A nanobody against acyl carrier protein from Cytophagales

The starting design is a 123-residue nanobody that sits against a mostly helical surface of its target, an acyl carrier protein from Cytophagales, using all three CDR loops and part of its framework.

Target sequence: MGSYSKLRKIIHVFHLYGINLLGKRKYDNFYQELKMDKVFVLGLIFELELVTKNQLNDEDAYSAQVPAYIIEKLIK

Starting nanobody: EVQLLESGGGEVQPGGSLRLSCAASGFTVSSYFMSWYRQAPGKQREWVSTINPKGATFYAESVKGRFTISRDNAKNTLYLQMSSLRAEDTAVYYCARSVFQSLSPSGEAEAVWGQGTLVTVKP

Co-folded model of the target and the binder:
């Protein structure tokens, strides 16, 4: 199971939350542009951690503003 | 049947403390994102705090350091310990079970809510 398979799972979870990662959309702000509630962003991160079998620390999860940031932390 | 029952609200002086409780039935509290929200008169409902299934806790900046969310899995109960209360904390406080798209069989995004408990911090 390689990095490509992990990225594919990440994209799928984002799609379930209605988030398209094509092009510059991965830099859309969760709160200002995507209008997401804080709890939904925390839930999204939790589900991404489950499918990637990786974790963000609580500070990174709380402070994350854009999809690209979360992807970068989980792919490493 | 899924139910949430809040209690512990009341009147308190500025700087005082209160502990809110939310008794849950019909589901296991530790399996879900559990949150507190509040709504002051004339304002929109706002997020206060969340505890996730792993036990991680999160707080709105306005309450960080003053409020503590916790749960007692044996009693299936969520708590909000409030201290250093201020007039702006006056609101109806709601307990909520959050439902996410990938965790909802029907795809619904609505949380399950309690009826609320009133907290009044006297001027």
């Amino acid at each position: 199971m390689g990095s490509y398979s992990k990225l594919r799972k990440i994209i799928h979870v984002f799609h379930l939350y209605g988030i398209n990662l094509l092009g510059k959309r991965k830099y859309d702000n969760f709160y200002q542009e995507l209008k997401m509630d804080k709890v939904f962003v925390l839930g999204l991160i939790f589900e991404l951690e489950l499918v990637t079998k990786n974790q963000l620390n609580d500070e990174d999860a709380y402070s994350a503003q854009v999809p690209a940031y979360i992807i970068e932390k989980l792919i490493k | 049947e899924v139910q949430l029952l809040e209690s512990g609200g009341g009147e308190v002086q500025p700087g005082g403390s209160l502990r809110l409780s939310c008794a849950a039935s019909g589901f296991t509290v530790s399996s879900y994102f559990m949150s507190w929200y509040r709504q002051a008169p004339g304002k929109q409902r706002e997020w206060v705090s969340t505890i996730n299934p792993k036990g991680a806790t999160f707080y709105a900046e306005s309450v960080k350091g003053r409020f503590t969310i916790s749960r007692d899995n044996a009693k299936n109960t969520l708590y909000l310990q409030m201290s250093s209360l201020r007039a702006e904390d006056t609101a109806v406080y709601y307990c909520a079970r959050s439902v996410f798209q990938s965790l909802s069989p029907s795809g619904e995004a609505e949380a399950v809510w309690g009826q609320g408990t009133l907290v009044t911090v006297k001027p």

Numbering runs sequentially along each chain, without an antibody scheme. All structures and outcomes here are computed, and none is confirmed by experiment.

The nanobody's Phe33 in CDR1 lies on target Leu42, Gly43 and Phe46, while Phe100 in CDR3 covers target Val39, Phe40 and Gly43. CDR2 reaches from target Phe46 and Glu49 to Leu42 and Tyr62. In the framework, Tyr37 hydrogen-bonds to target Asp37, and Trp47 rests on target Lys38, Val39 and Tyr62. Each variant is made from, and compared with, the best nanobody so far, called the template.

Lys54 in CDR2 lies against target Phe46 and forms a salt bridge with target Glu49. Does tyrosine in place of Lys54 qualify as an improvement?

Prediction: It doesn't; modelled binding goes down, and the template stays. The variant has no reliable pose, but a neutral ring cannot keep the salt bridge, which may explain the loss.

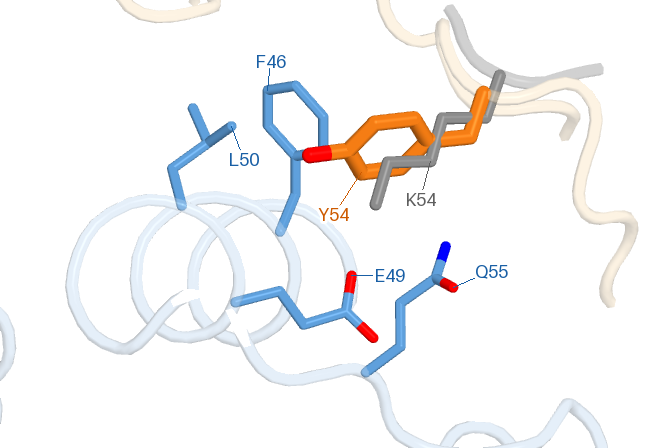
Tyrosine in place of Lys54 near target Phe46 and Glu49, with the old side chain gray, the new one orange and target residues blue. Throughout, dashed lines are the polar contacts of just the one model drawn; the text follows the consensus of the predictions, so the two can differ.

Ser102 in CDR3 only grazes target Leu16 and Glu47. In which direction does leucine in place of Ser102 shift predicted affinity?

Prediction: Upward; affinity likely rises, and this variant becomes the template. Leu102 rests against target Glu47 and makes a backbone hydrogen bond to it. The larger, nonpolar side chain probably helps seat the loop on the helix.

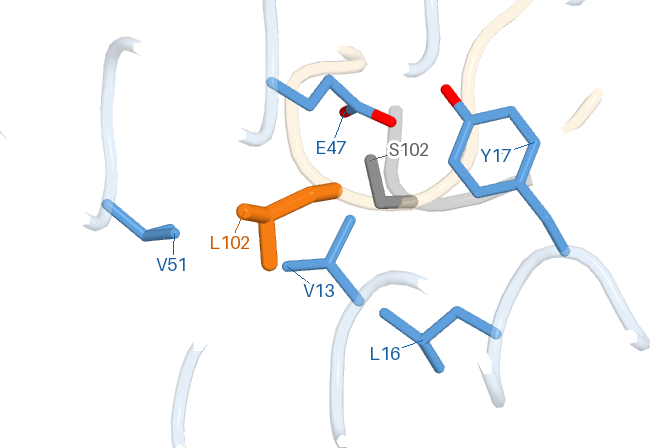
Leucine in place of Ser102, with target Val13, Leu16 and Glu47.

In CDR3, Ser98 brushes target Val39, and Phe100 covers target Val39, Phe40 and Gly43. Do aspartate in place of Ser98 and leucine in place of Phe100 together improve or worsen modelled binding?

Prediction: They worsen it, and neither is kept. The pose is uncertain. Either a charge beside a nonpolar patch or the loss of the aromatic ring could be responsible.

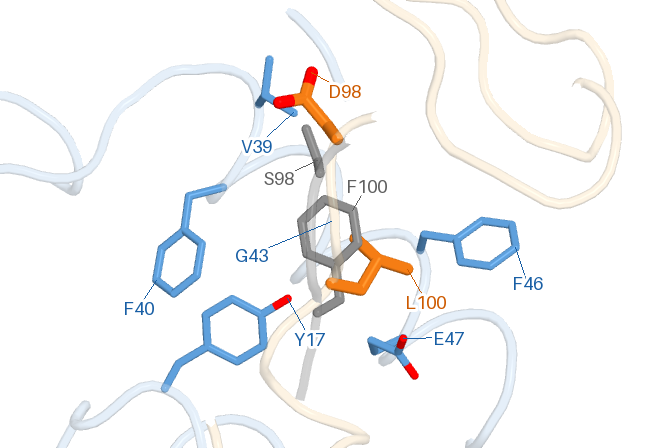
Aspartate in place of Ser98 and leucine in place of Phe100, with target Val39, Phe40 and Gly43.

Ser35 in CDR1 makes only glancing contact with target Val39. What is the net effect of isoleucine in place of Ser35?

Prediction: A large loss in computed binding, so serine stays. No dependable pose emerges. A branched side chain may be hard to accommodate in this template, though there are no contacts to confirm that.

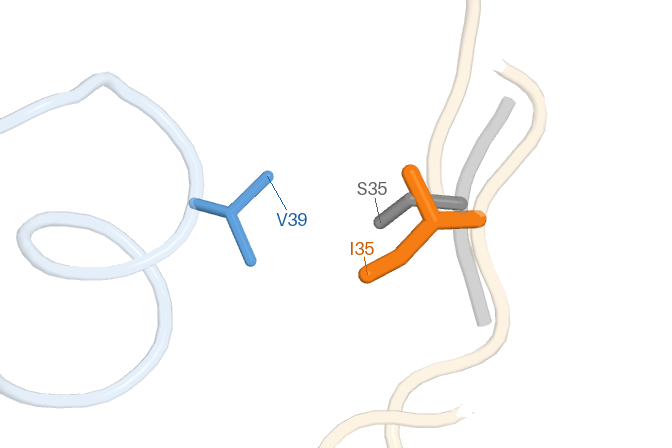
Isoleucine in place of Ser35, beside target Val39.

In CDR2, Lys54 meets target Phe46 and Glu49, while Ala56 hardly reaches target Asp58. What do arginine in place of Lys54 and serine in place of Ala56 do to expected affinity?

Prediction: They raise it greatly, and both join Leu102 in the template. Arg54 keeps the contact with target Phe46 and the salt bridge to Glu49, and also reaches target Gln55. Ser56 hydrogen-bonds to target Asp58, and the nanobody's Tyr37 settles against target Val39. A longer positive side chain and a new hydroxyl both seem suited to this acidic edge, but their contributions cannot be separated.

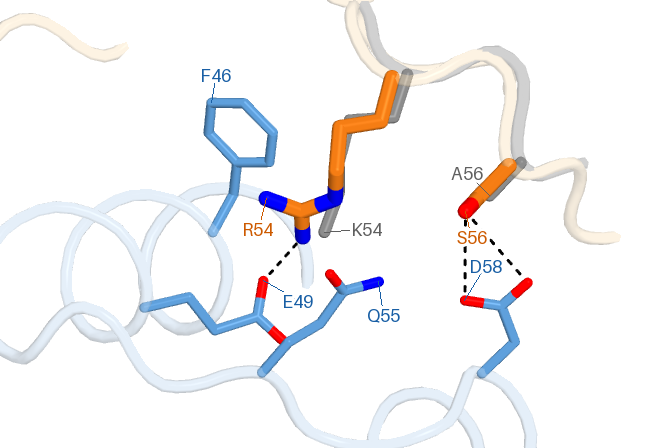
Arginine in place of Lys54 and serine in place of Ala56, with target Phe46, Glu49, Gln55 and Asp58.

The template's Arg54 pairs with target Glu49 and touches target Phe46 and Gln55, while its Ser98 skims target Val39. Does isoleucine in place of Arg54, with threonine in place of Ser98, qualify as an improvement?

Prediction: It doesn't; modelled binding falls sharply, and both are dropped. The nanobody cannot be placed with confidence. Losing the salt bridge is a plausible cause, although threonine may contribute.

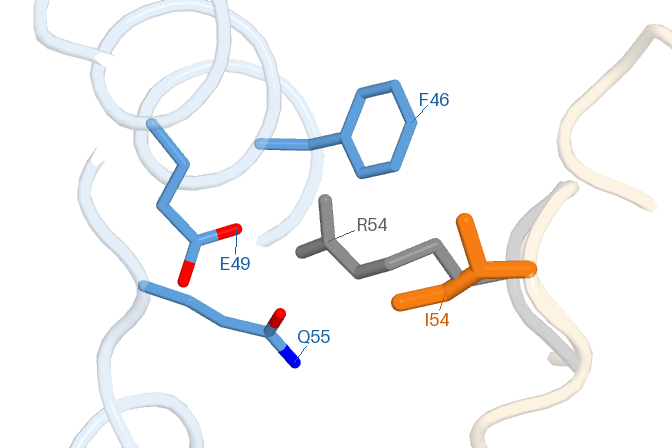
Isoleucine in place of Arg54, laid onto the template's pose, with target Phe46, Glu49 and Gln55.

Tyr59 in CDR2 makes a backbone hydrogen bond to target Tyr62. The template's Leu102 now touches target Val13 as well as Glu47. Which way do tryptophan in place of Tyr59 and isoleucine in place of Leu102 move predicted affinity?

Prediction: Downward; affinity likely drops, and the template stands. Both positions keep their backbone hydrogen bonds, and Ile102 still meets target Glu47 but misses Val13. Leucine's shape may fit better, though the bulkier tryptophan could also matter.

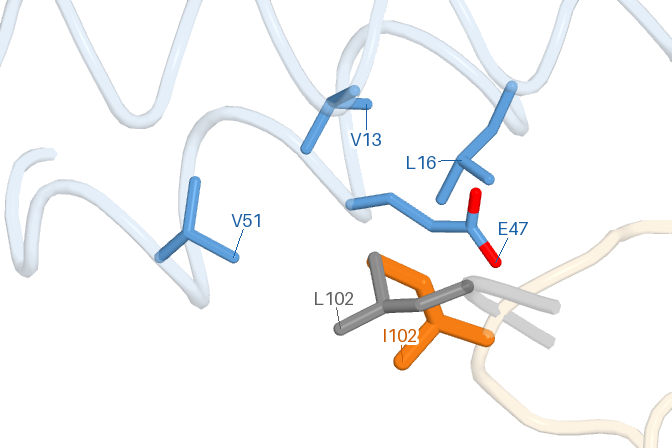
Isoleucine in place of Leu102, with target Val13, Leu16, Glu47 and Val51.

Thr50 in CDR2 lightly touches target Val39. Does glutamate in place of Thr50 improve or worsen computed binding?

Prediction: It worsens it considerably, so threonine remains. Glu50 lies against target Leu42. A carboxylate on this nonpolar surface probably sheds water without gaining a charged partner in return.

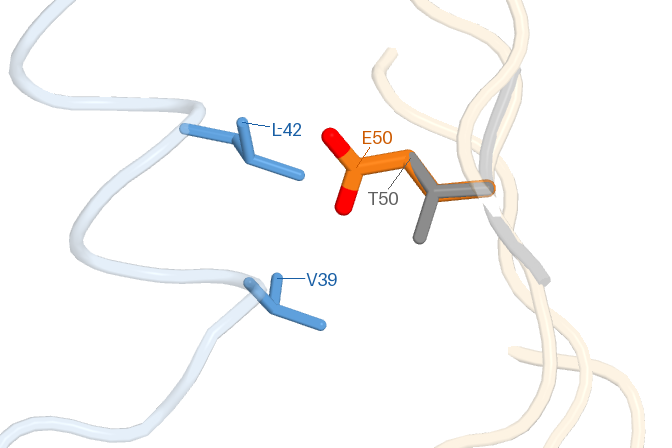
Glutamate in place of Thr50, with target Val39 and Leu42.

The nanobody's Ser35 grazes target Val39, and Phe58 in CDR2 rests on target Leu42, Asp58 and Tyr62. What is the net effect of lysine in place of Ser35 with valine in place of Phe58?

Prediction: A large loss in expected binding, and neither carries forward. The pose is unresolved. Lysine may bury a charge, and valine may be too short to span the surface that the ring covers.

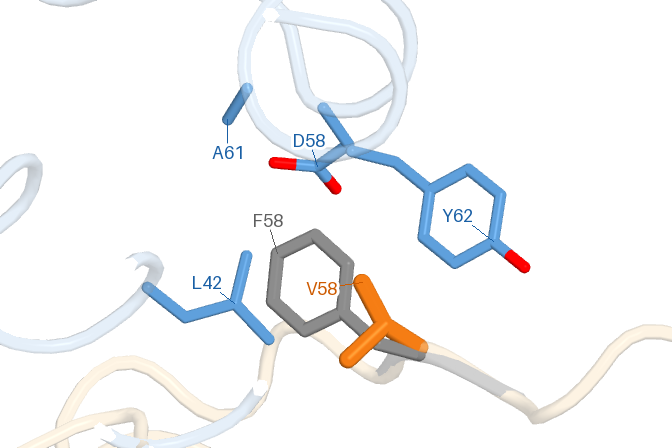
Valine in place of Phe58, laid onto the template's pose, with target Leu42, Asp58 and Tyr62.

The ring of the nanobody's Phe58 spans target Leu42, Asp58 and Tyr62. What does methionine in place of Phe58 do to modelled affinity?

Prediction: It reduces it steeply, and phenylalanine stays. Met58 holds on to target Leu42 alone, and the backbone hydrogen bond from neighbouring Tyr59 to target Tyr62 disappears. Being nonpolar seems insufficient here, perhaps because the flat ring also positions the adjoining backbone.

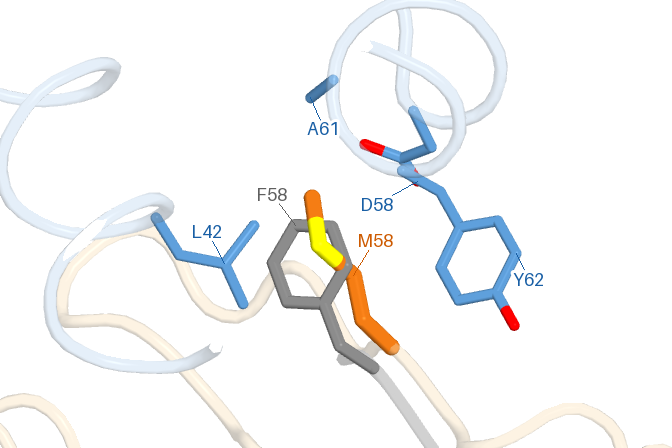
Methionine in place of Phe58, with target Leu42, Asp58, Ala61 and Tyr62.

The template's Arg54 engages target Phe46, Glu49 and Gln55, and its Phe100 touches target Val39, Phe40, Gly43 and now Glu47. Does phenylalanine in place of Arg54, with asparagine in place of Phe100, count as an improvement?

Prediction: It doesn't; computed binding goes far down, and the pair is discarded. No trustworthy pose results. The variant removes both a positive charge and a broad nonpolar surface in CDR3, and either could be costly.

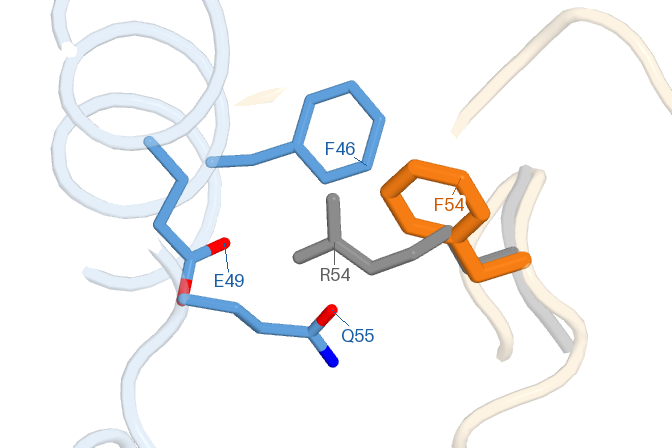
Phenylalanine in place of Arg54, laid onto the template's pose, with target Phe46, Glu49 and Gln55.

The nanobody's Leu102 lies on target Val13 and Glu47, with a backbone hydrogen bond to the latter. In which direction does arginine in place of Leu102 shift predicted affinity?

Prediction: Downward; affinity likely drops, so leucine is retained. Arg102 does not pair with target Glu47 and instead lies against target Tyr17. The backbone hydrogen bond goes, as does the contact between the nanobody's Phe100 and target Glu47, suggesting that the loop shifts.

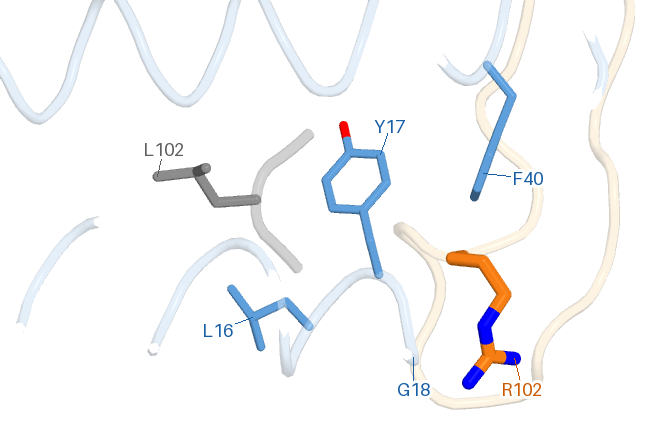
Arginine in place of Leu102, with the template laid onto the new pose, near target Leu16, Tyr17 and Phe40.

The nanobody's Ser35 and Ser98 both sit just within reach of target Val39. Does isoleucine in place of each improve or worsen modelled binding?

Prediction: The pair worsens it, and both serines stay. Ile35 presses on target Val39, while Ile98 finds no lasting contact. The nanobody's Phe58 gains target Ala61, and its Leu102 gains target Leu16 and Tyr17. However, its Tyr37 loses the hydrogen bond to target Asp37 and the contact with Val39, and its Phe100 loses target Glu47. The added bulk seems to rearrange the interface at a net cost.

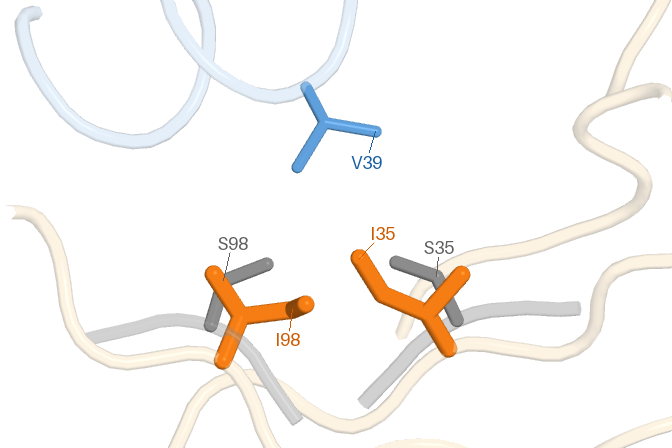
Isoleucine in place of both Ser35 and Ser98, beside target Val39.

Phe100 in CDR3 sits over target Val39, Phe40, Gly43 and Glu47. What is the net effect of tyrosine in place of Phe100?

Prediction: A large loss in expected binding, leaving the template unchanged. Tyr100 trades those contacts for target Phe46 and a backbone hydrogen bond to target Tyr17. The nanobody's Val99 picks up target Phe40, while its Tyr37 parts from target Asp37 and Val39. The original site probably has no room or partner for the added hydroxyl.

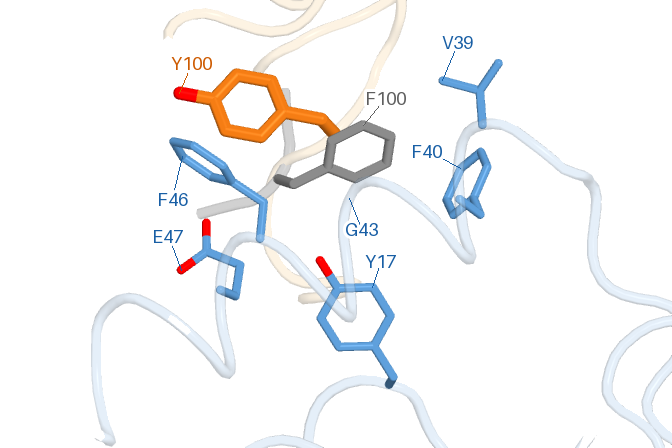
Tyrosine in place of Phe100, with target Tyr17, Val39, Phe40 and Phe46.

The template's Phe58 covers target Leu42, Asp58 and Tyr62, and its Leu102 meets target Val13 and Glu47. What do isoleucine in place of Phe58 and histidine in place of Leu102 do to computed affinity?

Prediction: They reduce it greatly, and neither is adopted. The pose is too uncertain to read. The loss fits the other variants lacking the Phe58 ring, but the more polar histidine may share the blame.

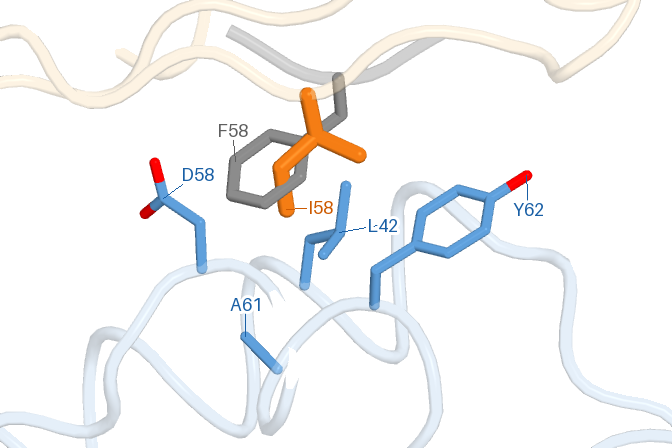
Isoleucine in place of Phe58, with target Leu42, Asp58 and Tyr62.

The nanobody's Phe58 touches the target's acidic Asp58 along with Leu42 and Tyr62. Does lysine in place of Phe58 qualify as an improvement?

Prediction: It doesn't; modelled binding drops heavily, and the template holds. No reliable placement is found. Any attraction to target Asp58 apparently fails to make up for the missing ring.

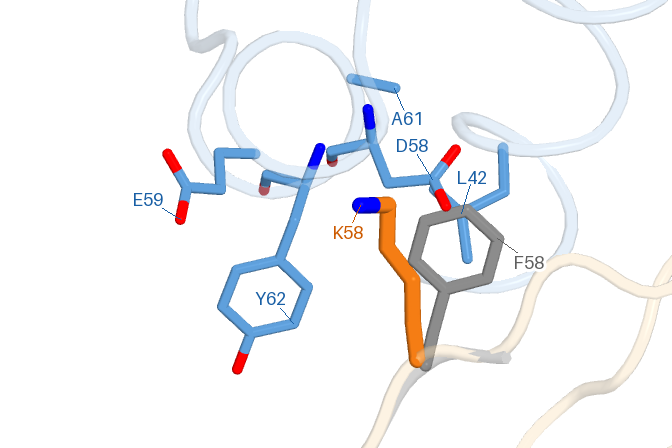
Lysine in place of Phe58, laid onto the template's pose, with target Leu42, Asp58, Glu59 and Tyr62.

Ser98 in CDR3 has only marginal contact with target Val39. Which way does phenylalanine in place of Ser98 shift predicted affinity?

Prediction: Upward; affinity likely rises a great deal, and this variant becomes the template. Phe98 lies against target Val39. Further along CDR3, Leu102, Leu103 and Ala109 gain contacts with target Leu16, Leu50 and Phe40, respectively. The nanobody's Tyr37 and Trp47 give up target Val39, and its Asn52 leaves target Phe46. The ring appears to take over the covering of target Val39 and help more of the loop settle onto nonpolar surface.

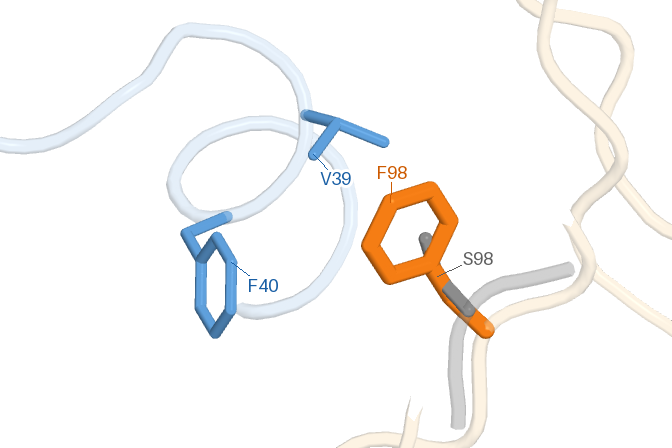
Phenylalanine in place of Ser98, with target Val39 and Phe40.

The best design overall carries Arg54, Ser56, Phe98 and Leu102, and is predicted, with a confident pose, to bind far better than the start.

Final nanobody: EVQLLESGGGEVQPGGSLRLSCAASGFTVSSYFMSWYRQAPGKQREWVSTINPRGSTFYAESVKGRFTISRDNAKNTLYLQMSSLRAEDTAVYYCARFVFQLLSPSGEAEAVWGQGTLVTVKP

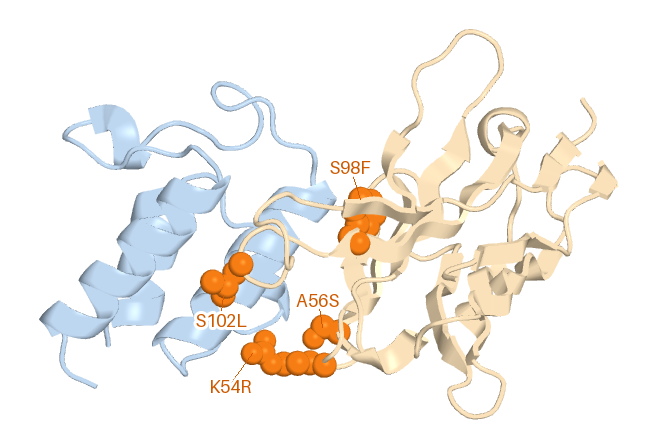
The whole final complex, with the target pale blue, the nanobody pale orange and the side chains that differ from the start as orange spheres.

What does this target want from a binder? The predictions favor aromatic rings over its nonpolar centre: the nanobody's Phe98 on target Val39, Phe100 on target Val39, Phe40 and Gly43, and Phe58 on target Leu42 and Tyr62. The nanobody's Phe33, Tyr37 and Trp47 also line the interface, though no variant tests them.

Around that centre, they favor a positive side chain at nanobody position 54 facing target Glu49, with arginine doing well alongside a serine at 56 that reaches target Asp58. At nanobody position 102 they favor leucine, which in the final design lies among target Val13, Leu16 and Val51 while the CDR3 backbone hydrogen-bonds to target Glu47.

On the nanobody, the predictions argue against replacing Phe58 or Phe100, even with methionine or tyrosine respectively, and against removing the charge at 54, enlarging Ser35, or placing glutamate at 50 or arginine at 102. Aspartate, threonine and isoleucine at 98 lose only in company with other changes, so their own effects remain unknown, while phenylalanine there is strongly favored on its own.